The binder covered a mostly helical face on an ATP-binding cassette domain-containing protein from Actinomycetes. Neighbouring helices and the adjoining loops offered patches of leucine, valine and alanine, interspersed with polar and charged side chains.

Target sequence: MRLDRPGGGVLLSGGQLSRHSGEFIAVVGASGSGKSTLLRALAGLHPPREGSVHLDARPLSDTAADRDSLTLRRIQYIGQNPRDELNPAHRATGIVSRPLRTFTGLPRAAARQAALGALASLGLDPEAARRRPGGLSGGQRQRVALARAVAARPGILLADEVTSALDAETAAALLDVLDGLRADGLAVLMATHDPDVAARADRVLRLDAGALVPLPTPDQPEGTR

The starting binder was a nanobody (VHH) of 121 residues: QVQLQESGGGLVQPGGSLRLSCAASGRISSNDAMSWFRQAPGKEREFVATALWSGGSAFYADSVQGRFTVSRDNAKNTVYLQMNSLKPEDTAVYYCAIINLFRLRSLGVYWGQGTQVTVSS

A model of the two together, with the target as the first chain:
């Protein structure tokens, strides 16, 4: 992906961010380096300071997508604070089943059952899945946000610190679910400060002073790891 | 991958009963939603019934509530649709489906080939 300015300037330097089938790119950097702002700008949720965001309309390995979804395929964003991004009036099953109905055409009852199954796969039992976001833990809200994003059948997932509130076992389980989806062609761009999460990425980029700088492969550690 | 094969369709008189089977090849997750749909000639495919493989509550379309029942045989990877008090309006091709967002490539939905049910007066 590439972030450009109007008038021919490049707001983000460090080369072109290309989409590959199933690629996991980690974005690292100090708190306040602008990782969240970058992801929100790519998602169309935060206007860039200057210029505009342009994404290549060709999804990675997604050329076999059904009906003109290739031109309408959504980029999905999961923020660091899902309480602010989940509709507080909806139960978790409703939050997940709504995009599922939109993109699959499933009847309401079938979509609700699929949402229950998806949430159970992420460790939400049926009782928790029937609650509104206010009745869920931070980690449970993150799992609802992930299930909602996946139900929209994205080509690209933008994830902002989505494992930071999870214990190691739960975080590993979430990353394993993402690995399965990447095998189906989902590209993932994740902002993280956790070196264990970054070590699972295919590429690591550091956001420093408004520039994306590629880091060495994970098997060539620097003193900063 | 999962493949689905329906069987047990046929011709039955009004008020009769029939049991459909849906055999799955491959592993079924406890979180898979097993669903039945039907399509009458010239109509859109409509929902009939659904249940999680793990058990729990099943849900039915209003038109079949109280007449149709979903059951499972875990050892055979098979889901059943018991259809009682059949009506001419139940005439359709019946499809089995597996729905799991995190497991299936094809939009998270796998369909069987269908089996014909004809209720003839």
């Amino acid at each position: 992906m590439r972030l450009d300015r109007p008038g021919g300037g490049v707001l983000l330097s460090g080369g072109q961010l290309s989409r590959h089938s199933g690629e996991f790119i980690a974005v690292v950097g100090a708190s306040g380096s602008g990782k969240s702002t970058l992801l929100r700008a790519l998602a169309g949720l935060h206007p860039p300071r200057e210029g505009s965001v342009h994404l290549d309309a060709r999804p990675l390995s997604d050329t076999a997508a059904d009906r003109d979804s290739l031109t309408l395929r959504r980029i999905q964003y999961i923020g660091q604070n899902p309480r602010d991004e989940l509709n507080p009036a909806h139960r978790a099953t409703g939050i997940v089943s709504r995009p599922l109905r939109t993109f699959t055409g499933l009847p309401r009852a079938a979509a609700r059952q699929a949402a229950l199954g998806a949430l159970a796969s992420l460790g939400l039992d049926p009782e928790a899945a029937r609650r509104r976001p206010g009745g869920l833990s931070g980690g449970q809200r993150q799992r609802v946000a992930l299930a909602r994003a996946v139900a929209a059948r994205p080509g690209i997932l933008l994830a902002d610190e989505v494992t930071s509130a999870l214990d190691a076992e739960t975080a590993a389980a979430l990353l394993d679910v993402l690995d399965g989806l990447r095998a189906d062609g989902l590209a993932v761009l994740m902002a993280t400060h956790d070196p264990d999460v970054a070590a699972r990425a295919d590429r690591v980029l550091r956001l420093d002073a408004g520039a994306l700088v590629p880091l060495p492969t994970p098997d060539q550690p620097e003193g900063t790891r | 991958q999962v493949q689905l094969q329906e069987s047990g369709g046929g011709l039955v008189q009004p008020g009769g009963s029939l049991r459909l089977s849906c055999a799955a090849s491959g592993r079924i997750s406890s979180n898979d939603a097993m669903s039945w749909f039907r399509q009458a000639p010239g109509k859109e495919r409509e929902f009939v019934a659904t249940a999680l493989w793990s058990g729990g509550s099943a849900f039915y379309a209003d038109s079949v509530q109280g007449r149709f029942t979903v059951s499972r045989d875990n050892a055979k990877n098979t889901v059943y649709l018991q259809m009682n008090s059949l009506k001419p309006e139940d005439t359709a091709v019946y499809y089995c489906a597996i729905i799991n967002l995190f497991r299936l490539r094809s939009l998270g939905v796998y369909w069987g080939q269908g089996t014909q049910v004809t209720v003839s007066s």

Nothing here was measured: the structures were computed, and every outcome rests on a prediction of the interface. Residues are numbered sequentially along each chain, without an antibody numbering scheme. All mutations were in the binder, and each trial was built on the best design so far.

Trial 1 changed leucine 52 to isoleucine in CDR2 and leucine 101 to histidine in CDR3. Relative to the starting design, predicted binding deteriorated sharply, and the pair was dropped. The binder's Leu52 had rested on the target's Gly117, while Leu101 had sat among target residues Leu100, Ala118 and Ala151, its backbone hydrogen-bonded to Arg153. The variant could not be placed reliably on the target. A polar histidine plausibly suited that greasy pocket poorly, although the isoleucine could have contributed too.

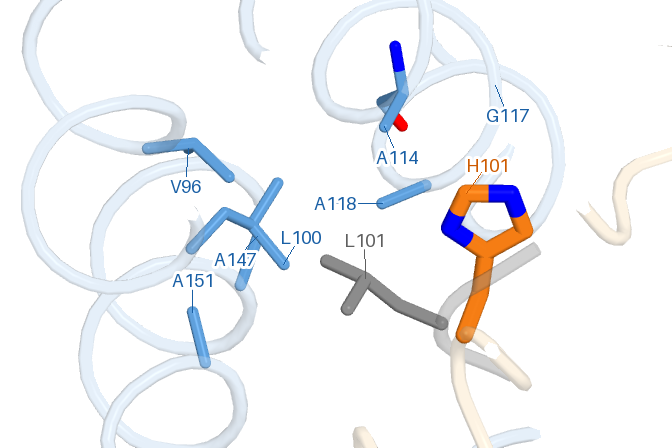
Leucine 101 to histidine near target residues Leu100, Ala118 and Ala151, with the old side chain in gray, the new one in orange and the target in blue. In every panel, a dashed line is a polar contact in that particular model; the description keeps to bonds found in a majority of the models.

Trial 2 changed isoleucine 99 to threonine and arginine 105 to lysine, both in CDR3. With these in place, predicted binding fell steeply, and neither was kept. Ile99 had packed against the target's Leu106 and Ala114. Arg105 had formed a salt bridge with the target's Asp184 and a hydrogen bond to the backbone of Ala183. Threonine offered less nonpolar surface, and lysine kept the charge with a different hydrogen-bonding geometry, but no dependable model of the complex emerged to show which mattered.

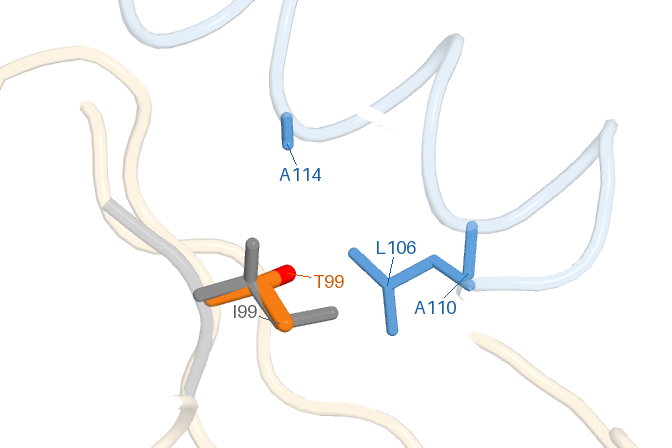
Isoleucine 99 to threonine, laid onto the earlier design's pose, beside target residues Leu106, Ala110 and Ala114.

Trial 3 changed serine 35 to threonine in CDR1 and leucine 107 to tyrosine in CDR3. The pair seemed not to matter for predicted binding, so the starting design stayed. Ser35 had only grazed the target's Ala110, and threonine found no consistent partner. Leu107 had brushed the target's Phe103, Thr104 and Arg153, whereas tyrosine lay against Arg153. Meanwhile the binder's Arg105 lost its packing and salt bridge with Asp184, so a gain and a loss may have cancelled.

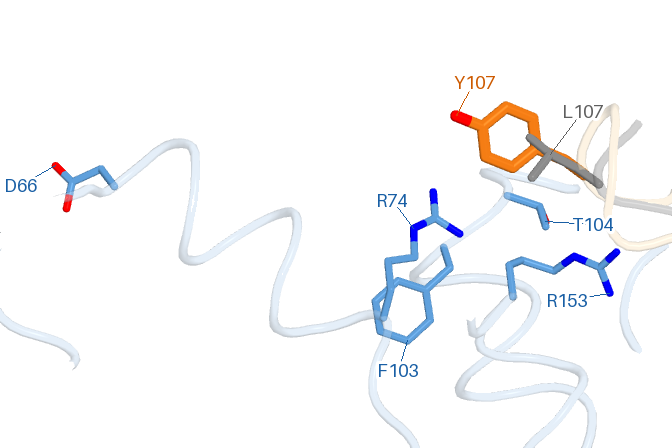
Leucine 107 to tyrosine, with target residues Phe103, Thr104 and Arg153.

Trial 4 changed serine 35 to glutamate and leucine 107 to serine. Modelled binding deteriorated severely against the best design so far, and both mutations were discarded. The original side chains had made only glancing contacts, which hardly explained why the variant had no credible pose. Glutamate may have brought an unpartnered charge close to the target's Ala110, but its effect was not separated from that of the serine.

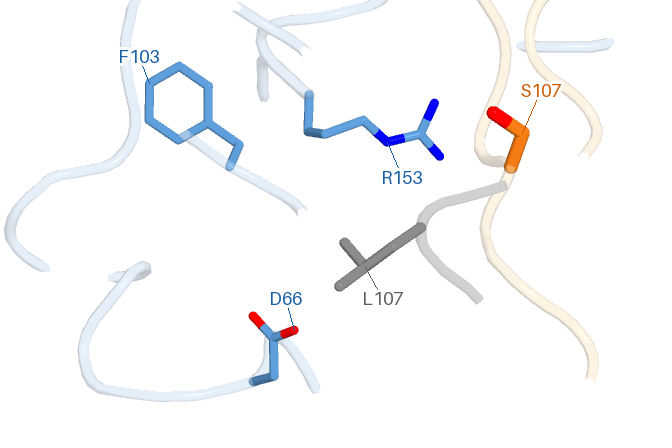
Leucine 107 to serine, laid onto the earlier design's pose, near target residues Asp66, Phe103 and Arg153.

Trial 5 changed only isoleucine 99 to proline. With proline there, computed binding fell a long way, and the starting design was retained. Isoleucine had leaned on the target's Leu106 and Ala114, and the variant's position on the target was uncertain. Proline restricts the backbone and removes its amide hydrogen, so in this particular sequence it may have disturbed how CDR3 was presented.

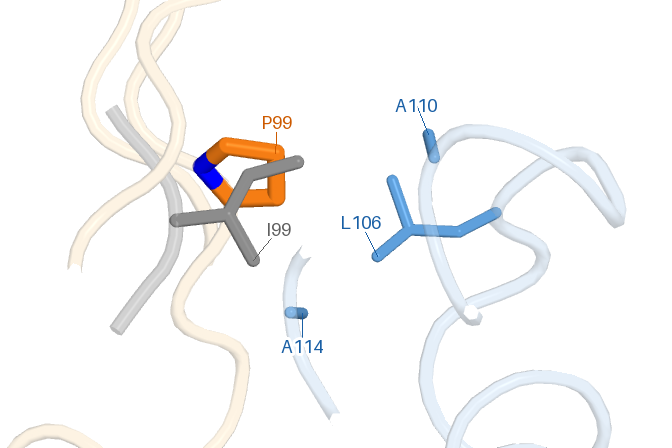
Isoleucine 99 to proline, laid onto the earlier design's pose, with target residues Leu106, Ala110 and Ala114.

Trial 6 changed phenylalanine 59 to aspartate in CDR2. This seemed to help predicted binding greatly, and the variant became the best design so far. The phenylalanine ring had simply lain against the target's Gln113. Aspartate hydrogen-bonded to that glutamine and formed a salt bridge with neighbouring Arg112, while the binder's Leu101 gained contact with the target's Val150. The gain belonged to this single mutation, probably because a carboxylate could satisfy polar and positive groups that the ring had left unpaired.

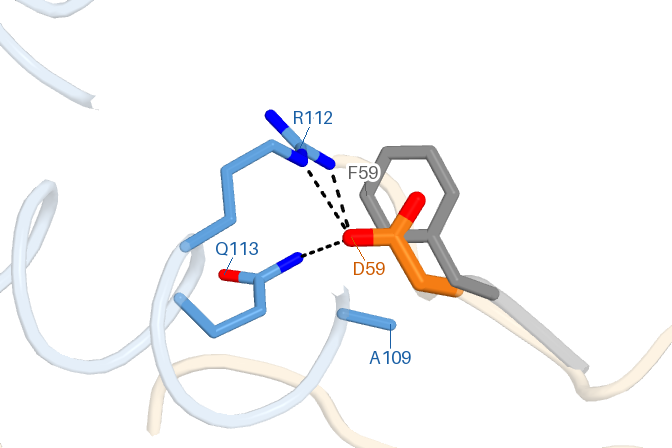
Phenylalanine 59 to aspartate, facing target residues Ala109, Arg112 and Gln113.

Trial 7 changed isoleucine 99 to proline again, now alongside Asp59. Relative to the best design so far, predicted binding deteriorated heavily, and the mutation was set aside. Isoleucine's packing on the target's Leu106 and Ala114 once more gave way to a complex that could not be modelled with confidence. The improved CDR2 contact was apparently not enough to accommodate proline.

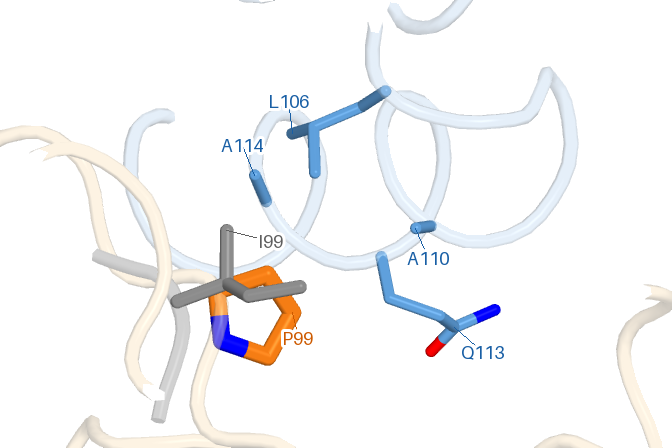
Isoleucine 99 to proline, near target residues Leu106, Ala110, Gln113 and Ala114.

Trial 8 changed leucine 52 to phenylalanine and leucine 107 to asparagine. With both in place, predicted binding rose, and they were carried forward with Asp59. Phe52 covered the target's Leu116 and Gly117, as leucine had by then, and a flat ring may have fitted well where glycine left the helix exposed. Asn107 settled against the target's Thr104 and Leu106, replacing leucine's faint contacts.

The binder's framework also engaged further, with Phe37 reaching the target's Ala109 and Ala110, and Phe47 reaching Gln113. In CDR1, Asn31 left the target's Gly117 and Ala120, and Ala33 left Gln113. This suggested a shift in seating, for which neither mutation could be credited alone.

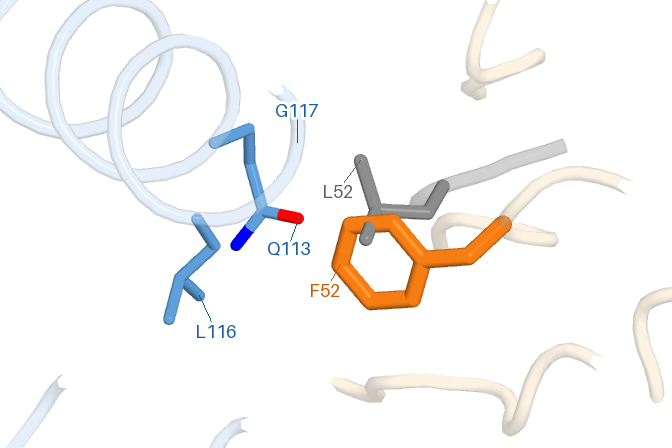
Leucine 52 to phenylalanine, over target residues Gln113, Leu116 and Gly117.

Trial 9 changed leucine 101 to glutamine in CDR3. This seemed to hurt predicted binding badly, and leucine stayed. It had nestled among the target's Leu100, Ala118, Val150 and Ala151. Glutamine kept only the packing on Leu100 and the backbone hydrogen bond to Arg153, and the binder's Phe102 and Leu104 lost hold of Val177 and Leu181, respectively. The pocket evidently preferred a hydrocarbon side chain to an amide, consistent with the earlier histidine variant.

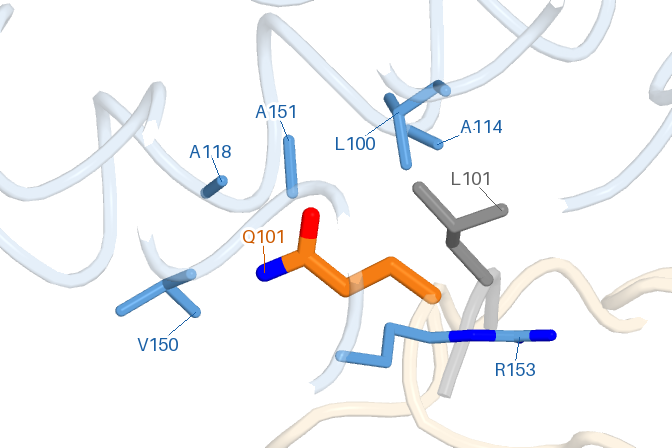
Leucine 101 to glutamine, with the old binder laid onto the new pose, among target residues Leu100, Ala118, Val150 and Ala151.

Trial 10 changed phenylalanine 102 to serine in CDR3. Modelled binding deteriorated drastically from the best design so far, which was retained. The ring had reached between helices to the target's Ala118, Leu122, Val150, Val177 and Leu181, whereas serine made no lasting contact. The binder's Leu104, Arg105 and Asn107 also lost packing on the target. Phe102 therefore looked like a hydrophobic anchor that held the surrounding loop in place.

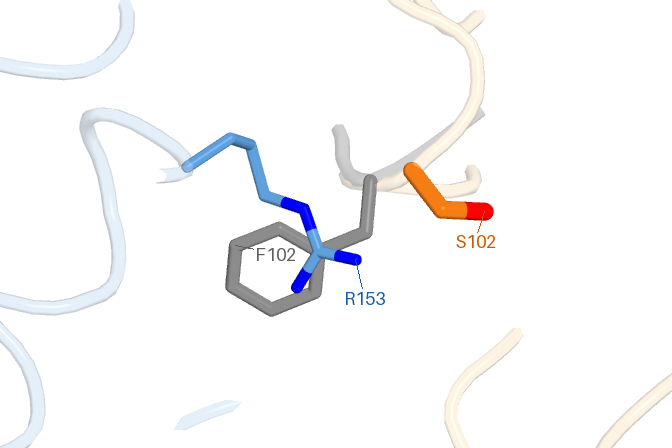
Phenylalanine 102 to serine, with the old binder laid onto the new pose and the target's Arg153 shown.

Trial 11 changed leucine 104 to glycine in CDR3. With glycine in place, predicted binding fell markedly, and the mutation was dropped. Leucine had packed against the target's Arg153 and Leu181, with a backbone hydrogen bond to Asp184. Glycine preserved that bond but lost the packing, and the binder's Arg105 came away from Asp184. The side chain thus appeared to matter in its own right, though added loop flexibility may also have been costly.

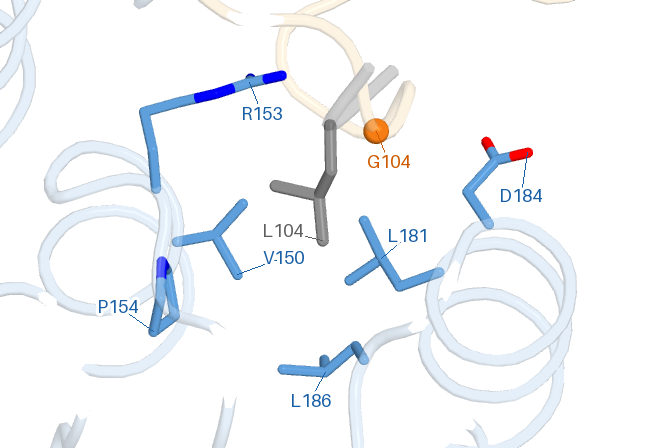
Leucine 104 to glycine, beside target residues Arg153, Leu181 and Asp184.

Trial 12 changed leucine 104 to glutamate. This seemed to hurt predicted binding, though less than glycine had, and Leu104 remained. Glutamate only skimmed the target's Arg153, formed no salt bridge, and gave up leucine's contacts with Leu181 and Asp184. The binder's Phe102, Arg105 and Trp111 lost packing as well. A carboxylate probably sat poorly between a leucine and an aspartate, but the contacts did not explain why the penalty was milder.

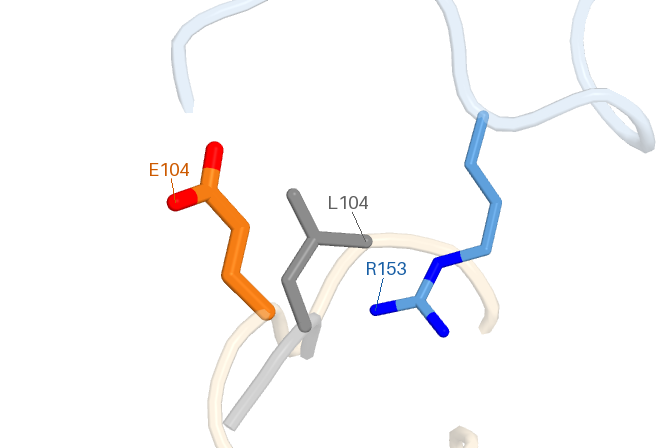
Leucine 104 to glutamate, with the old binder laid onto the new pose, near the target's Arg153.

Trial 13 changed phenylalanine 52 to lysine and leucine 104 to arginine. Relative to the best design so far, computed binding deteriorated greatly, and neither was adopted. Lys52 had no stable contact where the ring had covered the target's Leu116 and Gly117. Arg104 packed on the target's Leu181, Asp184 and Leu186 and made hydrogen bonds to Arg153 and Pro154, but it brought its positive charge close to that of Arg153. The binder's Thr50 and Ser106 also lost hydrogen bonds to the target. Either the missing ring or charge repulsion could have outweighed the new contacts.

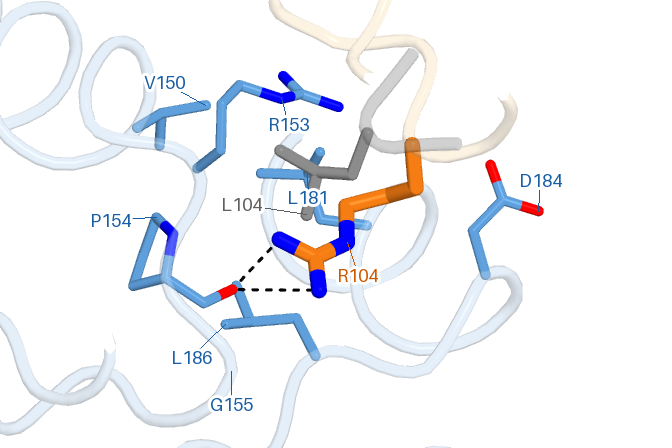
Leucine 104 to arginine, among target residues Arg153, Pro154, Leu181, Asp184 and Leu186.

Trial 14 changed isoleucine 99 to proline and arginine 105 to asparagine. With this pair in place, predicted binding rose, and both were kept. Proline packed on the target's Gln113 and Ala114, just as isoleucine did in the preceding best design. Arg105 by then merely rested against the target's Asp184, and asparagine added a hydrogen bond to it. The binder's Arg27 gained a salt bridge with the same aspartate, and Asn100 and Phe37 reached the target's Ala118 and Gln113, respectively, while Asn31 and Phe52 each gave up some packing.

Proline had twice been heavily penalized, so its effect apparently depended on context. Asn105, or the seating that came with Phe52 and Asn107, may have made room for it, but nothing showed that proline itself helped.

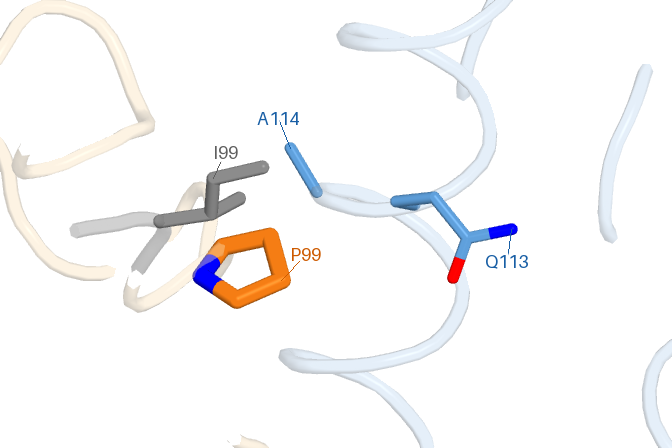
Isoleucine 99 to proline, against target residues Gln113 and Ala114.

That variant was the best overall, carrying Phe52, Asp59, Pro99, Asn105 and Asn107. It had a confidently modelled interface and was predicted to bind far better than the starting design.

Final sequence: QVQLQESGGGLVQPGGSLRLSCAASGRISSNDAMSWFRQAPGKEREFVATAFWSGGSADYADSVQGRFTVSRDNAKNTVYLQMNSLKPEDTAVYYCAIPNLFRLNSNGVYWGQGTQVTVSS

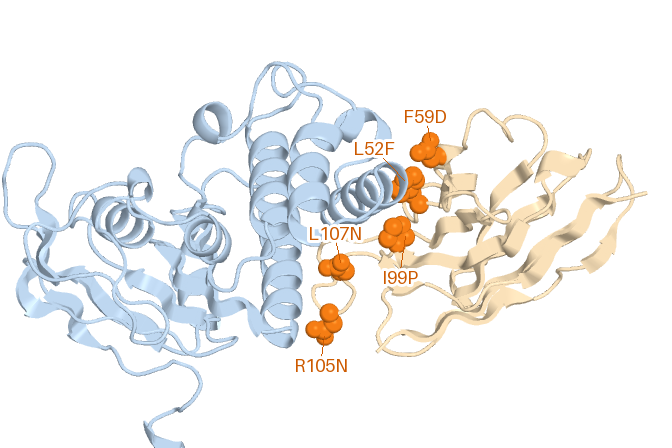
The whole final complex, with the target in pale blue, the binder in pale orange and the side chains that differ from the start as orange spheres.

The predictions favored a hydrophobic CDR3 core with matched polar contacts around it. The binder's Leu101 filled the target's pocket around Leu100, Ala118, Val150 and Ala151, Phe102 reached toward Leu122, Val177 and Leu181, and Leu104 lay against Arg153 and Leu181. These positions called for substantial nonpolar side chains, and every variant with a polar, charged or tiny replacement there fared worse.

In CDR2, the clearest preference was for aspartate at 59, which in the final model paired with the target's Arg112 and Arg130 and hydrogen-bonded to Gln113. With less certainty, since they arose in paired mutations, the predictions favored an aromatic ring at binder position 52 over the target's Leu116, asparagine at 107 beside Thr104, and asparagine at 105, which shared Asp184 with the binder's Arg27. They argued for caution with lysine at 52 and glutamate at 35, and against carrying proline 99 into another sequence without the mutations that accompanied it.